Reading a charged helical surface: a nanobody against a DUF465 domain protein

The target is a DUF465 domain-containing protein from Alphaproteobacteria, and the sequence shown may be one domain of it. The site poses a mixed chemical problem. Its helices carry basic residues (R31, R41, R45, K64) close to acidic ones (D35, E42), with small apolar patches between them (V38, L39, A57, L61). A loop at P52, M53 and E54 borders the site. A binder has to cover the apolar patches while placing its own charges beside the right partners.

Target sequence: MSHVPHELSEALPDLASRLAERRREDPRLARLSDDYHVLNREIHRAETNVQPMEDLALEALKKKRLALLDEIRGMLAA

The binder is a nanobody, a single antibody domain that makes contact mainly through three loops, CDR1 to CDR3. Residues are numbered sequentially along each chain, not by an antibody scheme.

Starting binder sequence: QVQLVESGGGLVRTGGSLRLSCAASGSILRGFLVKWYRQAPGLQREWIATIFPLGFPVYASSVEGRFTGSRENEETVYLYLNNLEPEDTAVYYCEVTTYDDGQEYWGQGTQVTVSS

This is the structural model for those sequences.
């Protein structure tokens, strides 16, 4: 079974329903959520050697993933 | 289907600048990241930049500070090449990977030649 770790539903388990509801009404939240998914899949591909990436570039992607997660969490907590 | 066309390559002197574009047919870049690669004669293809749907870029260390990527709209992404050096001579490619099937779509490439 292929599993992509760090999906939003796993990273924000208490907020998954709220995210699904809010993104239908908030285009910015929807875009950030889509960007998180895109970024997370790219990180997964690099970590599983599907498309290997420079260590510094991979680290930059992971920092961006964390920043996106924090922004999404903040929008949902408000 | 995804059709990608790179353009903007050419011959330029050391220190010069070029703007490459990656255009997708059918407005399908919406929601997908765009990657730039280059391949010099006799060498392996090198990843150089990734441009995310919201437009933020990530660069390889070899080009950071000299190249700038941006997303113009849902159909077009640019890569600005500044302070070019002879070592930047290569065919430049854009690529899109879809999440549904993991399929990579590539353009035909655009030649960049930097003369001393």
């Amino acid at each position: 079974m292929s599993h992509v770790p760090h999906e939003l539903s796993e990273a924000l388990p208490d907020l998954a329903s709220r995210l699904a509801e809010r993104r239908r009404e908030d285009p910015r939240l929807a875009r950030l959520s889509d960007d998180y998914h895109v970024l997370n899949r790219e990180i997964h591909r690099a970590e599983t050697n599907v498309q290997p990436m420079e260590d510094l570039a991979l680290e930059a992607l992971k920092k961006k993933r964390l920043a996106l997660l924090d922004e999404i969490r903040g929008m949902l907590a408000a | 289907q995804v059709q990608l066309v790179e353009s903007g390559g050419g011959l330029v002197r050391t220190g010069g600048s070029l703007r490459l574009s990656c255009a997708a047919s059918g407005s399908i870049l919406r929601g997908f990241l765009v990657k730039w690669y280059r391949q010099a004669p006799g060498l392996q293809r090198e990843w150089i930049a990734t441009i995310f749907p919201l437009g933020f870029p990530v660069y390889a260390s070899s080009v950071e500070g000299r190249f700038t990527g941006s997303r113009e709209n849902e159909e077009t992404v640019y890569l600005y090449l500044n302070n070019l050096e002879p070592e930047d001579t290569a065919v430049y490619y854009c690529e899109v990977t879809t999440y549904d099937d993991g399929q990579e779509y590539w353009g035909q490439g655009t030649q960049v030649t930097v003369s001393s």

Every structure and every binding outcome described here is computed, and none has been measured. The starting design has no reliably modelled placement on the target, so its own contacts cannot be read. Each variant is compared with the template, meaning the best design so far.

1. Can you tell me, please, whether predicted binding to the target gets worse or better with the P53T/E104I variant, which changes CDR2 and CDR3?
Result: Most likely neither; the template stays as it is. T53 makes no lasting contact with the target, and I104 only grazes target Q51. Neither replacement finds a real partner, which fits a flat result, though the old contacts are unknown.

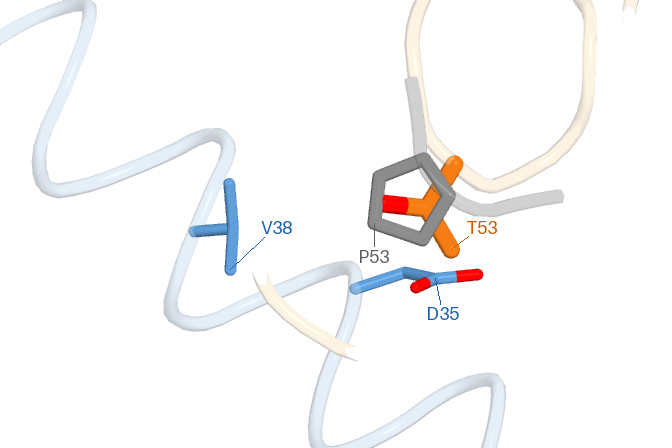
Close-up of P53T, with the old side chain in gray, the new one in orange, and target residues D35 and V38 in blue. These views use one predicted model apiece and draw its polar contacts as dashes; only those that persist from model to model count as bonds in the text.

2. Does the R30D/L54D variant, with one replacement in CDR1 and one in CDR2, lose predicted affinity for the target?
Result: No, it is predicted to gain affinity, and both replacements enter the template. D30 forms a salt bridge with target R31, and D54 forms one with target K64. Two acids beside two basic residues is a plausible reason for the gain, but the variant does not show how much each contributes.

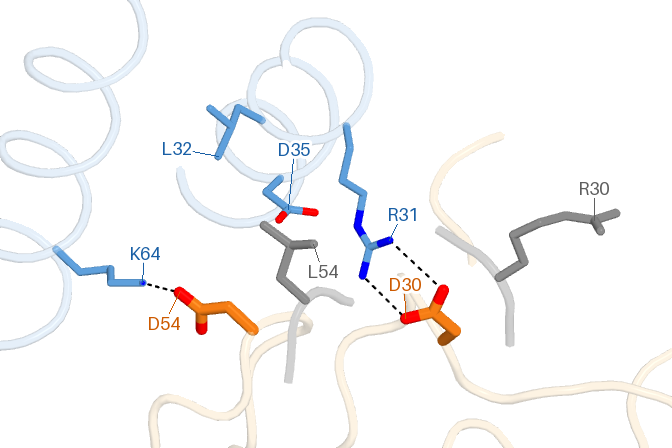
Close-up of R30D and L54D, with target residues R31, L32, D35 and K64.

3. Does K35V/Y99L, in CDR1 and CDR3, reduce predicted binding to the target?
Result: Yes, it is predicted to reduce it greatly, and the template is kept. In the template, K35 forms a salt bridge with target E42 and a hydrogen bond to Q51, despite lying near the like-charged R45. Y99 rests against D34 and V38. The variant's pose is too uncertain to read. Valine cannot replace lysine's charge, which may be part of the loss.

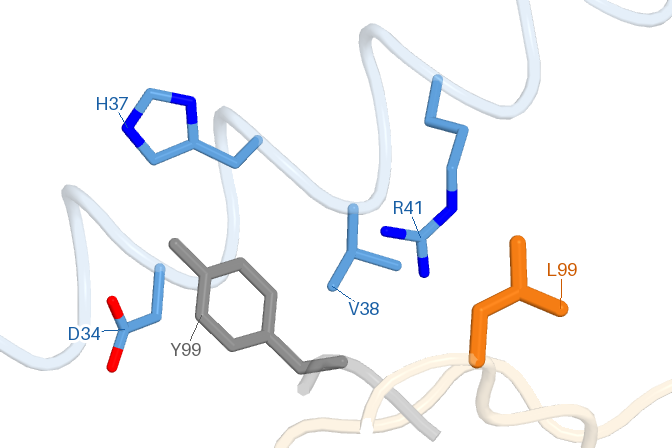
Close-up of Y99L, the variant laid onto the earlier design's pose, with target residues D34, H37, V38 and R41.

4. Can you tell me, please, whether predicted binding gets worse or better with the T98I/Y99H variant, both replacements being in CDR3?
Result: Most likely neither, so the template does not change. The backbone of T98 hydrogen-bonds to target R41, and I98 loses that contact. H99 still lies against D34 and V38, as Y99 does. Histidine is also aromatic, which may be why it can stand in here.

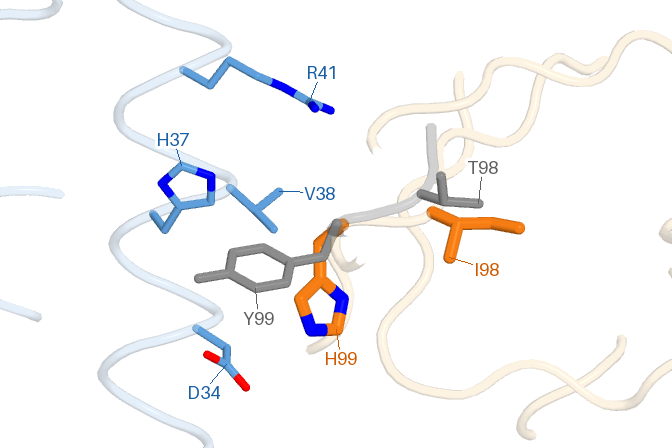
Close-up of T98I and Y99H, with target residues D34, H37, V38 and R41.

5. Does the L33N/F52P/Y59W variant, with one replacement in CDR1 and two in CDR2, lose predicted affinity for the target?
Result: Yes, a large loss is predicted, and the template stands. L33 covers target V38 and E42, F52 covers L39 and L61, and Y59 makes slight contact with A57. None of the new residues can be placed reliably. Polar asparagine is a poorer match than leucine for V38, but three changes at once leave the cause open.

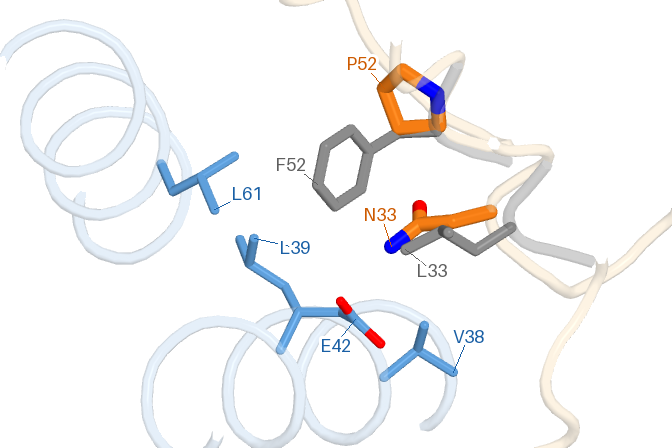
Close-up of L33N and F52P, the variant laid onto the earlier design's pose, with target residues V38, L39, E42 and L61.

6. Does L33I/P53D, in CDR1 and CDR2, reduce predicted binding to the target?
Result: Yes, it is predicted to reduce it greatly, and neither replacement is kept. L33 lies against V38 and E42, while P53 lightly meets R31 and D35. The variant has no dependable pose. An added acid near target D35 could be unwelcome, but R31 is also close, so the contacts do not settle the matter.

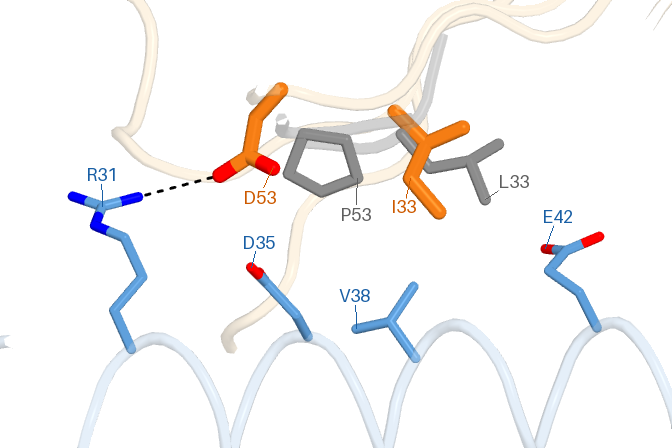
Close-up of L33I and P53D, with target residues R31, D35, V38 and E42.

7. Can you tell me, please, whether predicted binding gets worse or better with the D54E/V58M/E104D variant, which has two replacements in CDR2 and one in CDR3?
Result: Far worse, most likely; the template remains. It has D54 bridged to K64, V58 against A57 and L61, and E104 bridged to R45. The variant's contacts cannot be read. Both acidic replacements keep their charge but change length, and methionine is bulkier than valine; any of these could disturb the fit.

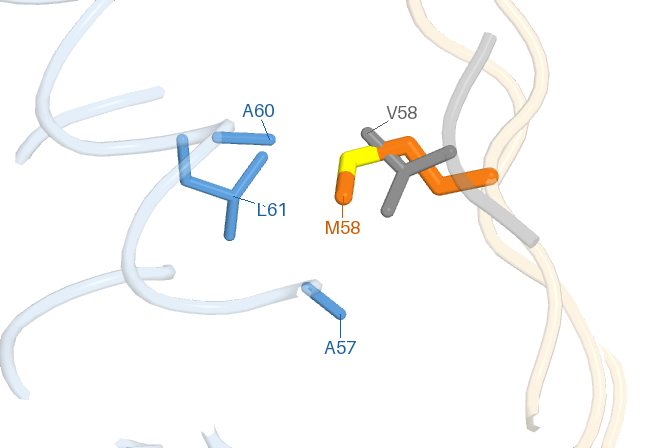
Close-up of V58M, with target residues A57, A60 and L61.

8. Does the D54L/E104D variant, in CDR2 and CDR3, lose predicted affinity for the target?
Result: Yes, affinity is predicted to be lost, and the template is unchanged. D54 holds a salt bridge with target K64, and E104 holds one with R45. The new residues have no trustworthy placement. Leucine cannot pair with a lysine's charge, a likely contributor, although E104D is present too.

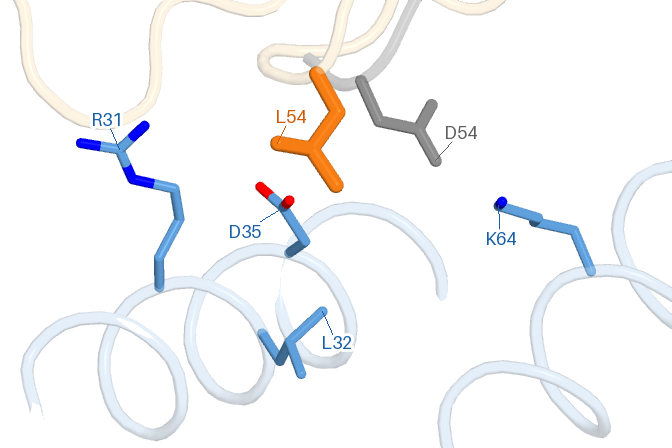
Close-up of D54L, with target residues R31, L32, D35 and K64.

9. Does F52Q/Y99L, in CDR2 and CDR3, reduce predicted binding to the target?
Result: No, predicted binding holds at about the same level, and the template is retained. Q52 keeps only a light touch on L39 and L61, where F52 has fuller contact. L99 still covers D34 and V38 and also reaches H37. That apolar cover may offset the weaker contact at position 52.

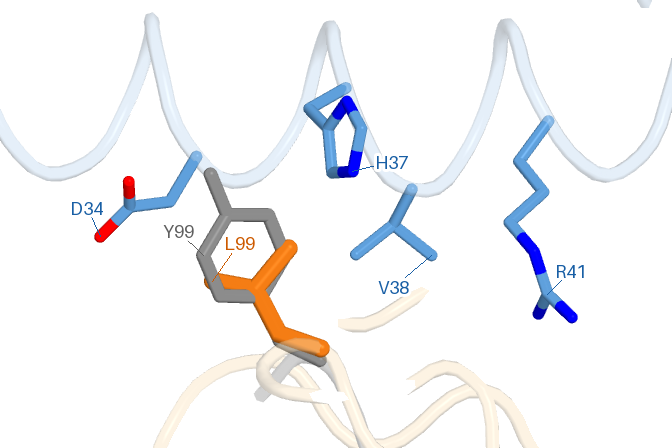
Close-up of Y99L, with target residues D34, H37, V38 and R41.

10. Can you tell me, please, whether predicted binding gets worse or better with the L33S/P57A variant, in CDR1 and CDR2?
Result: Better, most likely, and S33 and A57 join the template. The contacts do not explain this. S33 touches V38 and E42 more lightly than L33, and position 57 has no lasting contact before or after. The D30 salt bridge with R31, the K35 hydrogen bond to Q51 and V58's contact with A57 of the target also disappear.

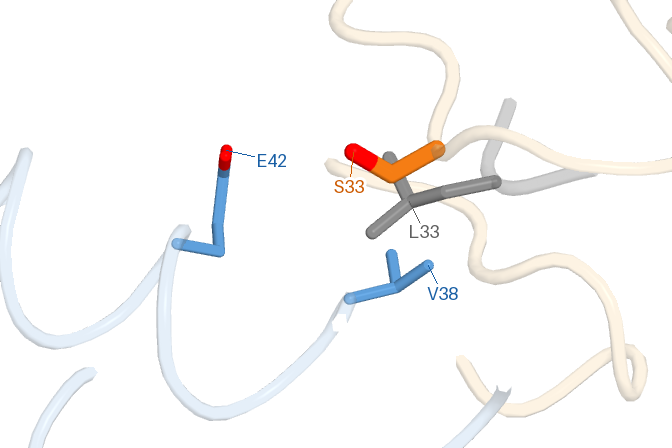
Close-up of L33S, with target residues V38 and E42.

11. Does the F56L/Y99F variant, in CDR2 and CDR3, lose predicted affinity for the target?
Result: Yes, a large loss is predicted, so the template holds. F56 lies over L61 and K64. Y99 now rests against V38, R41 and E42 and hydrogen-bonds to E42. The variant gives no dependable pose. Phenylalanine lacks tyrosine's hydroxyl and leucine lacks an aromatic ring, so either replacement may matter.

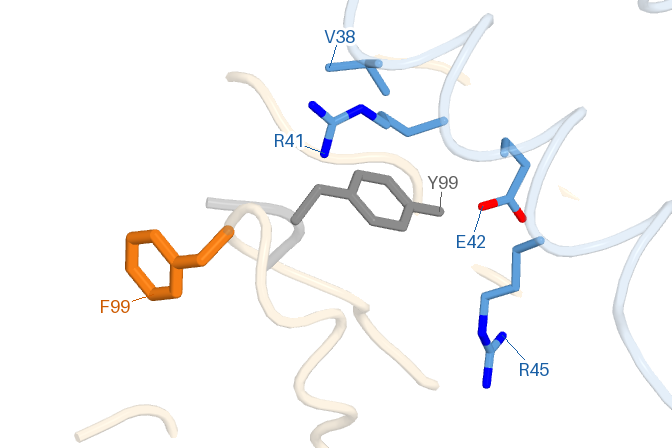
Close-up of Y99F, the variant laid onto the earlier design's pose, with target residues V38, R41, E42 and R45.

12. Does G31E/D54S/Y99L, spread across all three CDRs, reduce predicted binding to the target?
Result: Yes, it is predicted to reduce it, and the template is kept. E31 grazes V38 just as G31 does. D54 loses its salt bridge with K64, though S54 also escapes the like charge of D35. L99 contacts H37, V38 and R41 but gives up the hydrogen bond to E42. The lost polar pairings are a reasonable suspect.

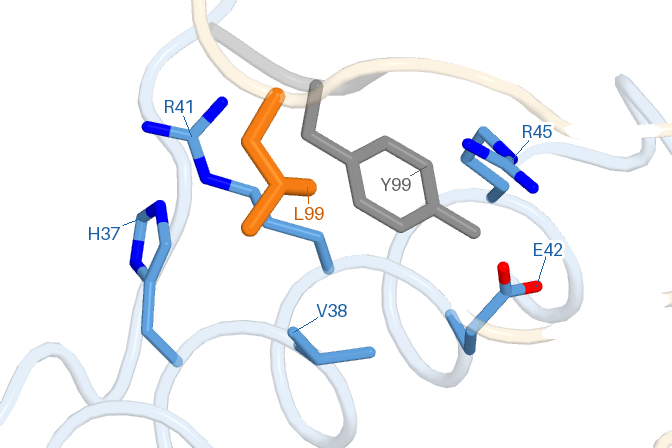
Close-up of Y99L, with target residues H37, V38, R41, E42 and R45.

13. Can you tell me, please, whether predicted binding gets worse or better with the F52G/T97I variant, in CDR2 and CDR3?
Result: Far worse, most likely; the template is not altered. F52 covers V38, L39, E42 and L61, whereas G52 has no lasting contact. I97 gains fuller contact with R45, but the whole pose shifts. Glycine has no side chain to cover the apolar patch, which may outweigh that gain.

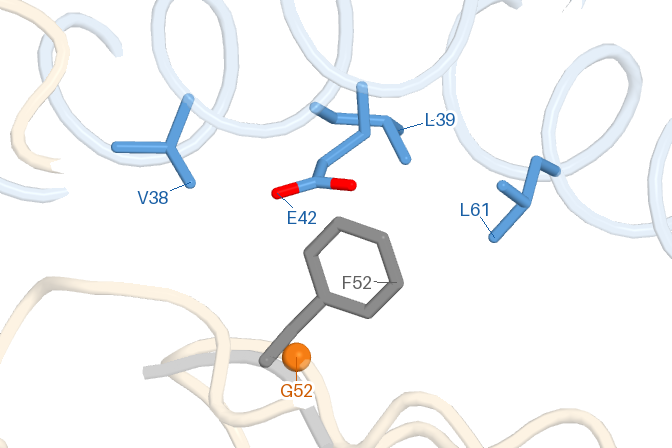
Close-up of F52G, with target residues V38, L39, E42 and L61.

14. Does the F52Y/D54S variant, with both replacements in CDR2, lose predicted affinity for the target?
Result: Yes, a large loss is predicted, and both replacements are dropped. F52 lies against V38, L39, E42 and L61; D54 pairs with K64 while sitting near D35. The variant's placement is unreliable. Serine carries no charge to pair with K64, and tyrosine brings a polar group to a largely apolar patch; the two effects cannot be separated.

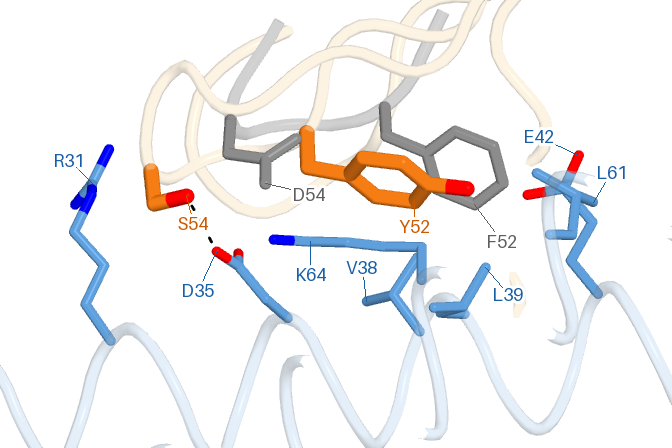
Close-up of F52Y and D54S, with target residues R31, D35, V38, L39, E42, L61 and K64.

15. Does K35Q/Y99P, in CDR1 and CDR3, reduce predicted binding to the target?
Result: Yes, it is predicted to reduce it greatly, and the template stays. K35 both lies against E42 and forms a salt bridge with it; Y99 covers V38, R41 and E42 and hydrogen-bonds to E42. No new contacts can be read with confidence. Glutamine is polar but uncharged, so the lost charge pairing may contribute, as may the lost aromatic ring.

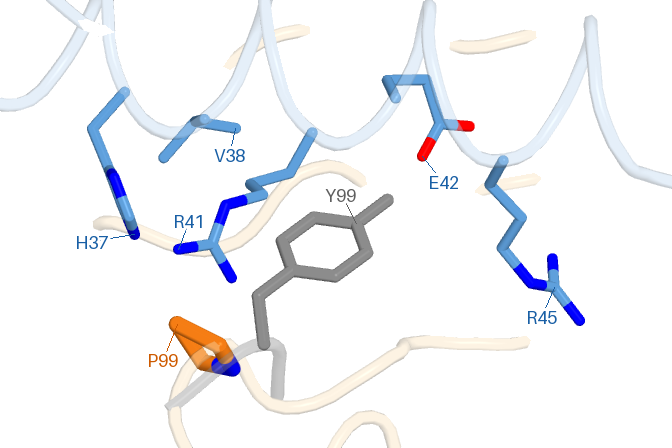
Close-up of Y99P, the variant laid onto the earlier design's pose, with target residues H37, V38, R41, E42 and R45.

16. Can you tell me, please, whether predicted binding gets worse or better with the F52V/E104D variant, in CDR2 and CDR3?
Result: Better, most likely, and V52 and D104 enter the template. V52 only brushes L39 and L61, and D104 loses the salt bridge with R45. Elsewhere, D30 regains its bridge to R31, F56 reaches A60, and V58 meets A57 of the target. The smaller valine may give its neighbours room to settle.

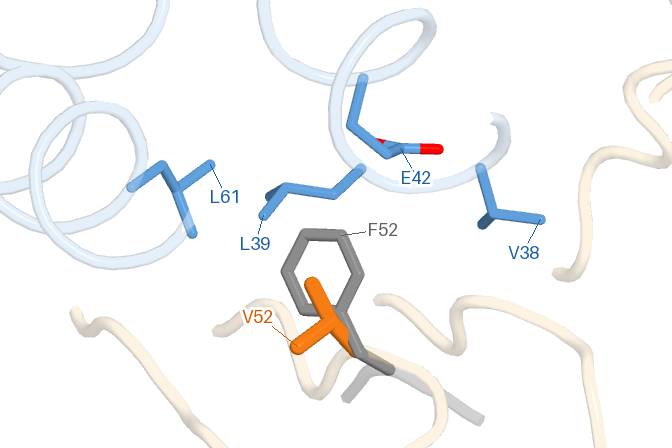
Close-up of F52V, with target residues V38, L39, E42 and L61.

17. Does the T50W/Y99T variant, in CDR2 and CDR3, lose predicted affinity for the target?
Result: Yes, a large loss is predicted, and the template is untouched. W50 makes broader contact than T50, lying against E42, M53 and L61. T99 keeps V38 but loses H37, which Y99 also covers. Small threonine offers less surface than tyrosine, and bulky tryptophan may crowd the site; more contact at one position does not ensure a better prediction.

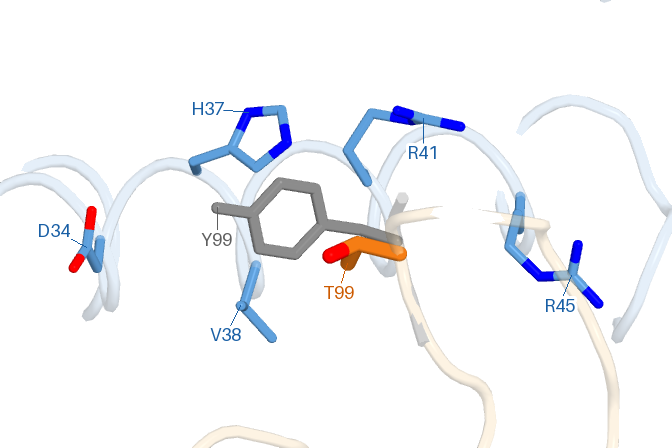
Close-up of Y99T, with target residues D34, H37, V38, R41 and R45.

18. Does S33L/T97I/T98D, with one replacement in CDR1 and two in CDR3, reduce predicted binding to the target?
Result: No, it is predicted to increase it, and all three replacements are carried forward. L33 covers V38 as well as E42, and I97 lies more fully against R45. D98 has no lasting contact. Nearby, Y99 regains contact and a hydrogen bond with E42, and D100 hydrogen-bonds to H37. Better apolar cover of V38 is one likely factor.

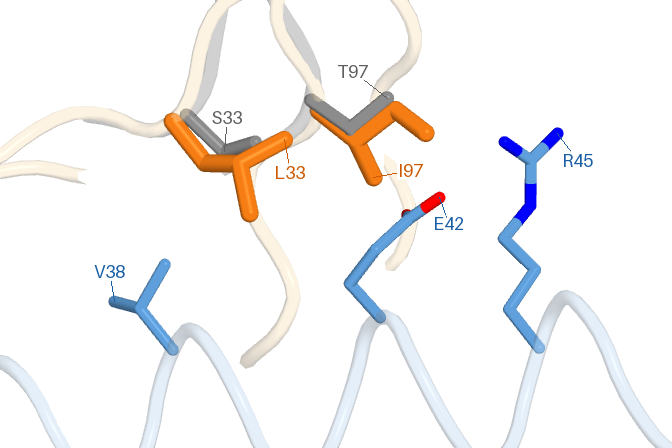
Close-up of S33L and T97I, with target residues V38, E42 and R45.

19. Can you tell me, please, whether predicted binding gets worse or better with the D30M/K35R variant, both replacements being in CDR1?
Result: Worse, most likely; D30 and K35 remain. M30 has no lasting contact, so the salt bridge with R31 is gone. R35 keeps the bridge to E42 and its nearness to R45, and adds contact with Q51. Y37 gains a hydrogen bond to Q51, but D100 loses its bond to H37. Uncharged methionine cannot pair with R31, a probable part of the loss.

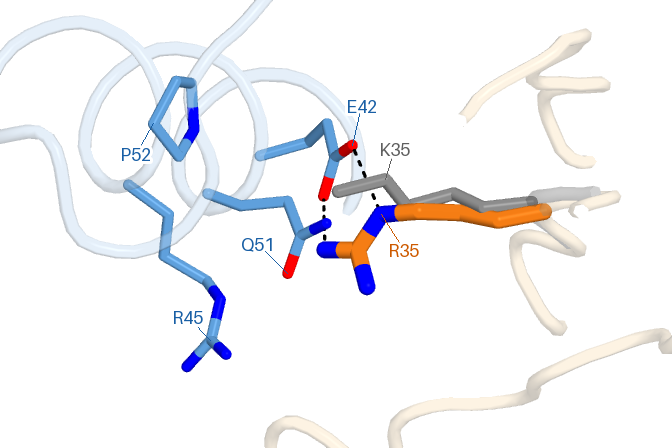
Close-up of K35R, with target residues E42, R45, Q51 and P52.

The overall best is therefore the template formed by the S33L/T97I/T98D variant. It is predicted to bind far better than the starting design, and its modelled interface is confident. Against the start it carries R30D, F52V, L54D, P57A, T97I, T98D and E104D; position 33 is leucine again.

Final binder sequence: QVQLVESGGGLVRTGGSLRLSCAASGSILDGFLVKWYRQAPGLQREWIATIVPDGFAVYASSVEGRFTGSRENEETVYLYLNNLEPEDTAVYYCEVIDYDDGQDYWGQGTQVTVSS

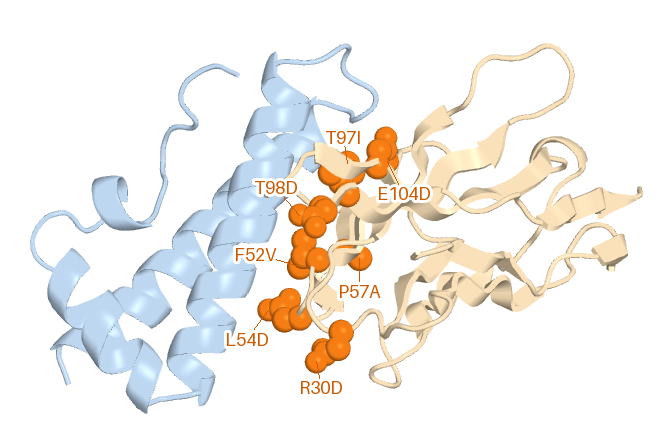
The whole final complex, with the target in pale blue, the binder in pale orange, and the side chains that differ from the start as orange spheres.

What this target wants from a binder

The predictions favor charges set against their opposites. Binder positions 30 and 54 suit aspartate, facing target R31 and K64. Every replacement of D54 (E, L or S) fares worse, though always alongside other changes. K35 pairs with E42, and valine, glutamine and arginine all accompany losses there. D104 bridges R45 in the final model, yet E104D appears in both losing and winning variants, so its own value is unclear.

Between the charges, the predictions favor apolar cover that fits. L33 lies against V38 and E42, F56 against A60, L61 and K64, and V58 against A57 and L61. W47, in the framework, covers P52, M53 and A57 but is never varied. At position 33, serine is also tolerated, while asparagine and isoleucine appear only in losing variants. At position 52, valine sits in a winning variant and glutamine in a neutral one; proline, glycine and tyrosine accompany large losses.

Y99 combines an aromatic face over V38 and R41 with a hydrogen bond to E42. Histidine and leucine are each tolerated once in the earlier template, but leucine, phenylalanine, proline and threonine all accompany losses later.

What to avoid, on these predictions, is removing a charge that has a partner, or adding bulk merely to gain contact. Most variants combine replacements, so these remain preferences, not proven rules for single residues.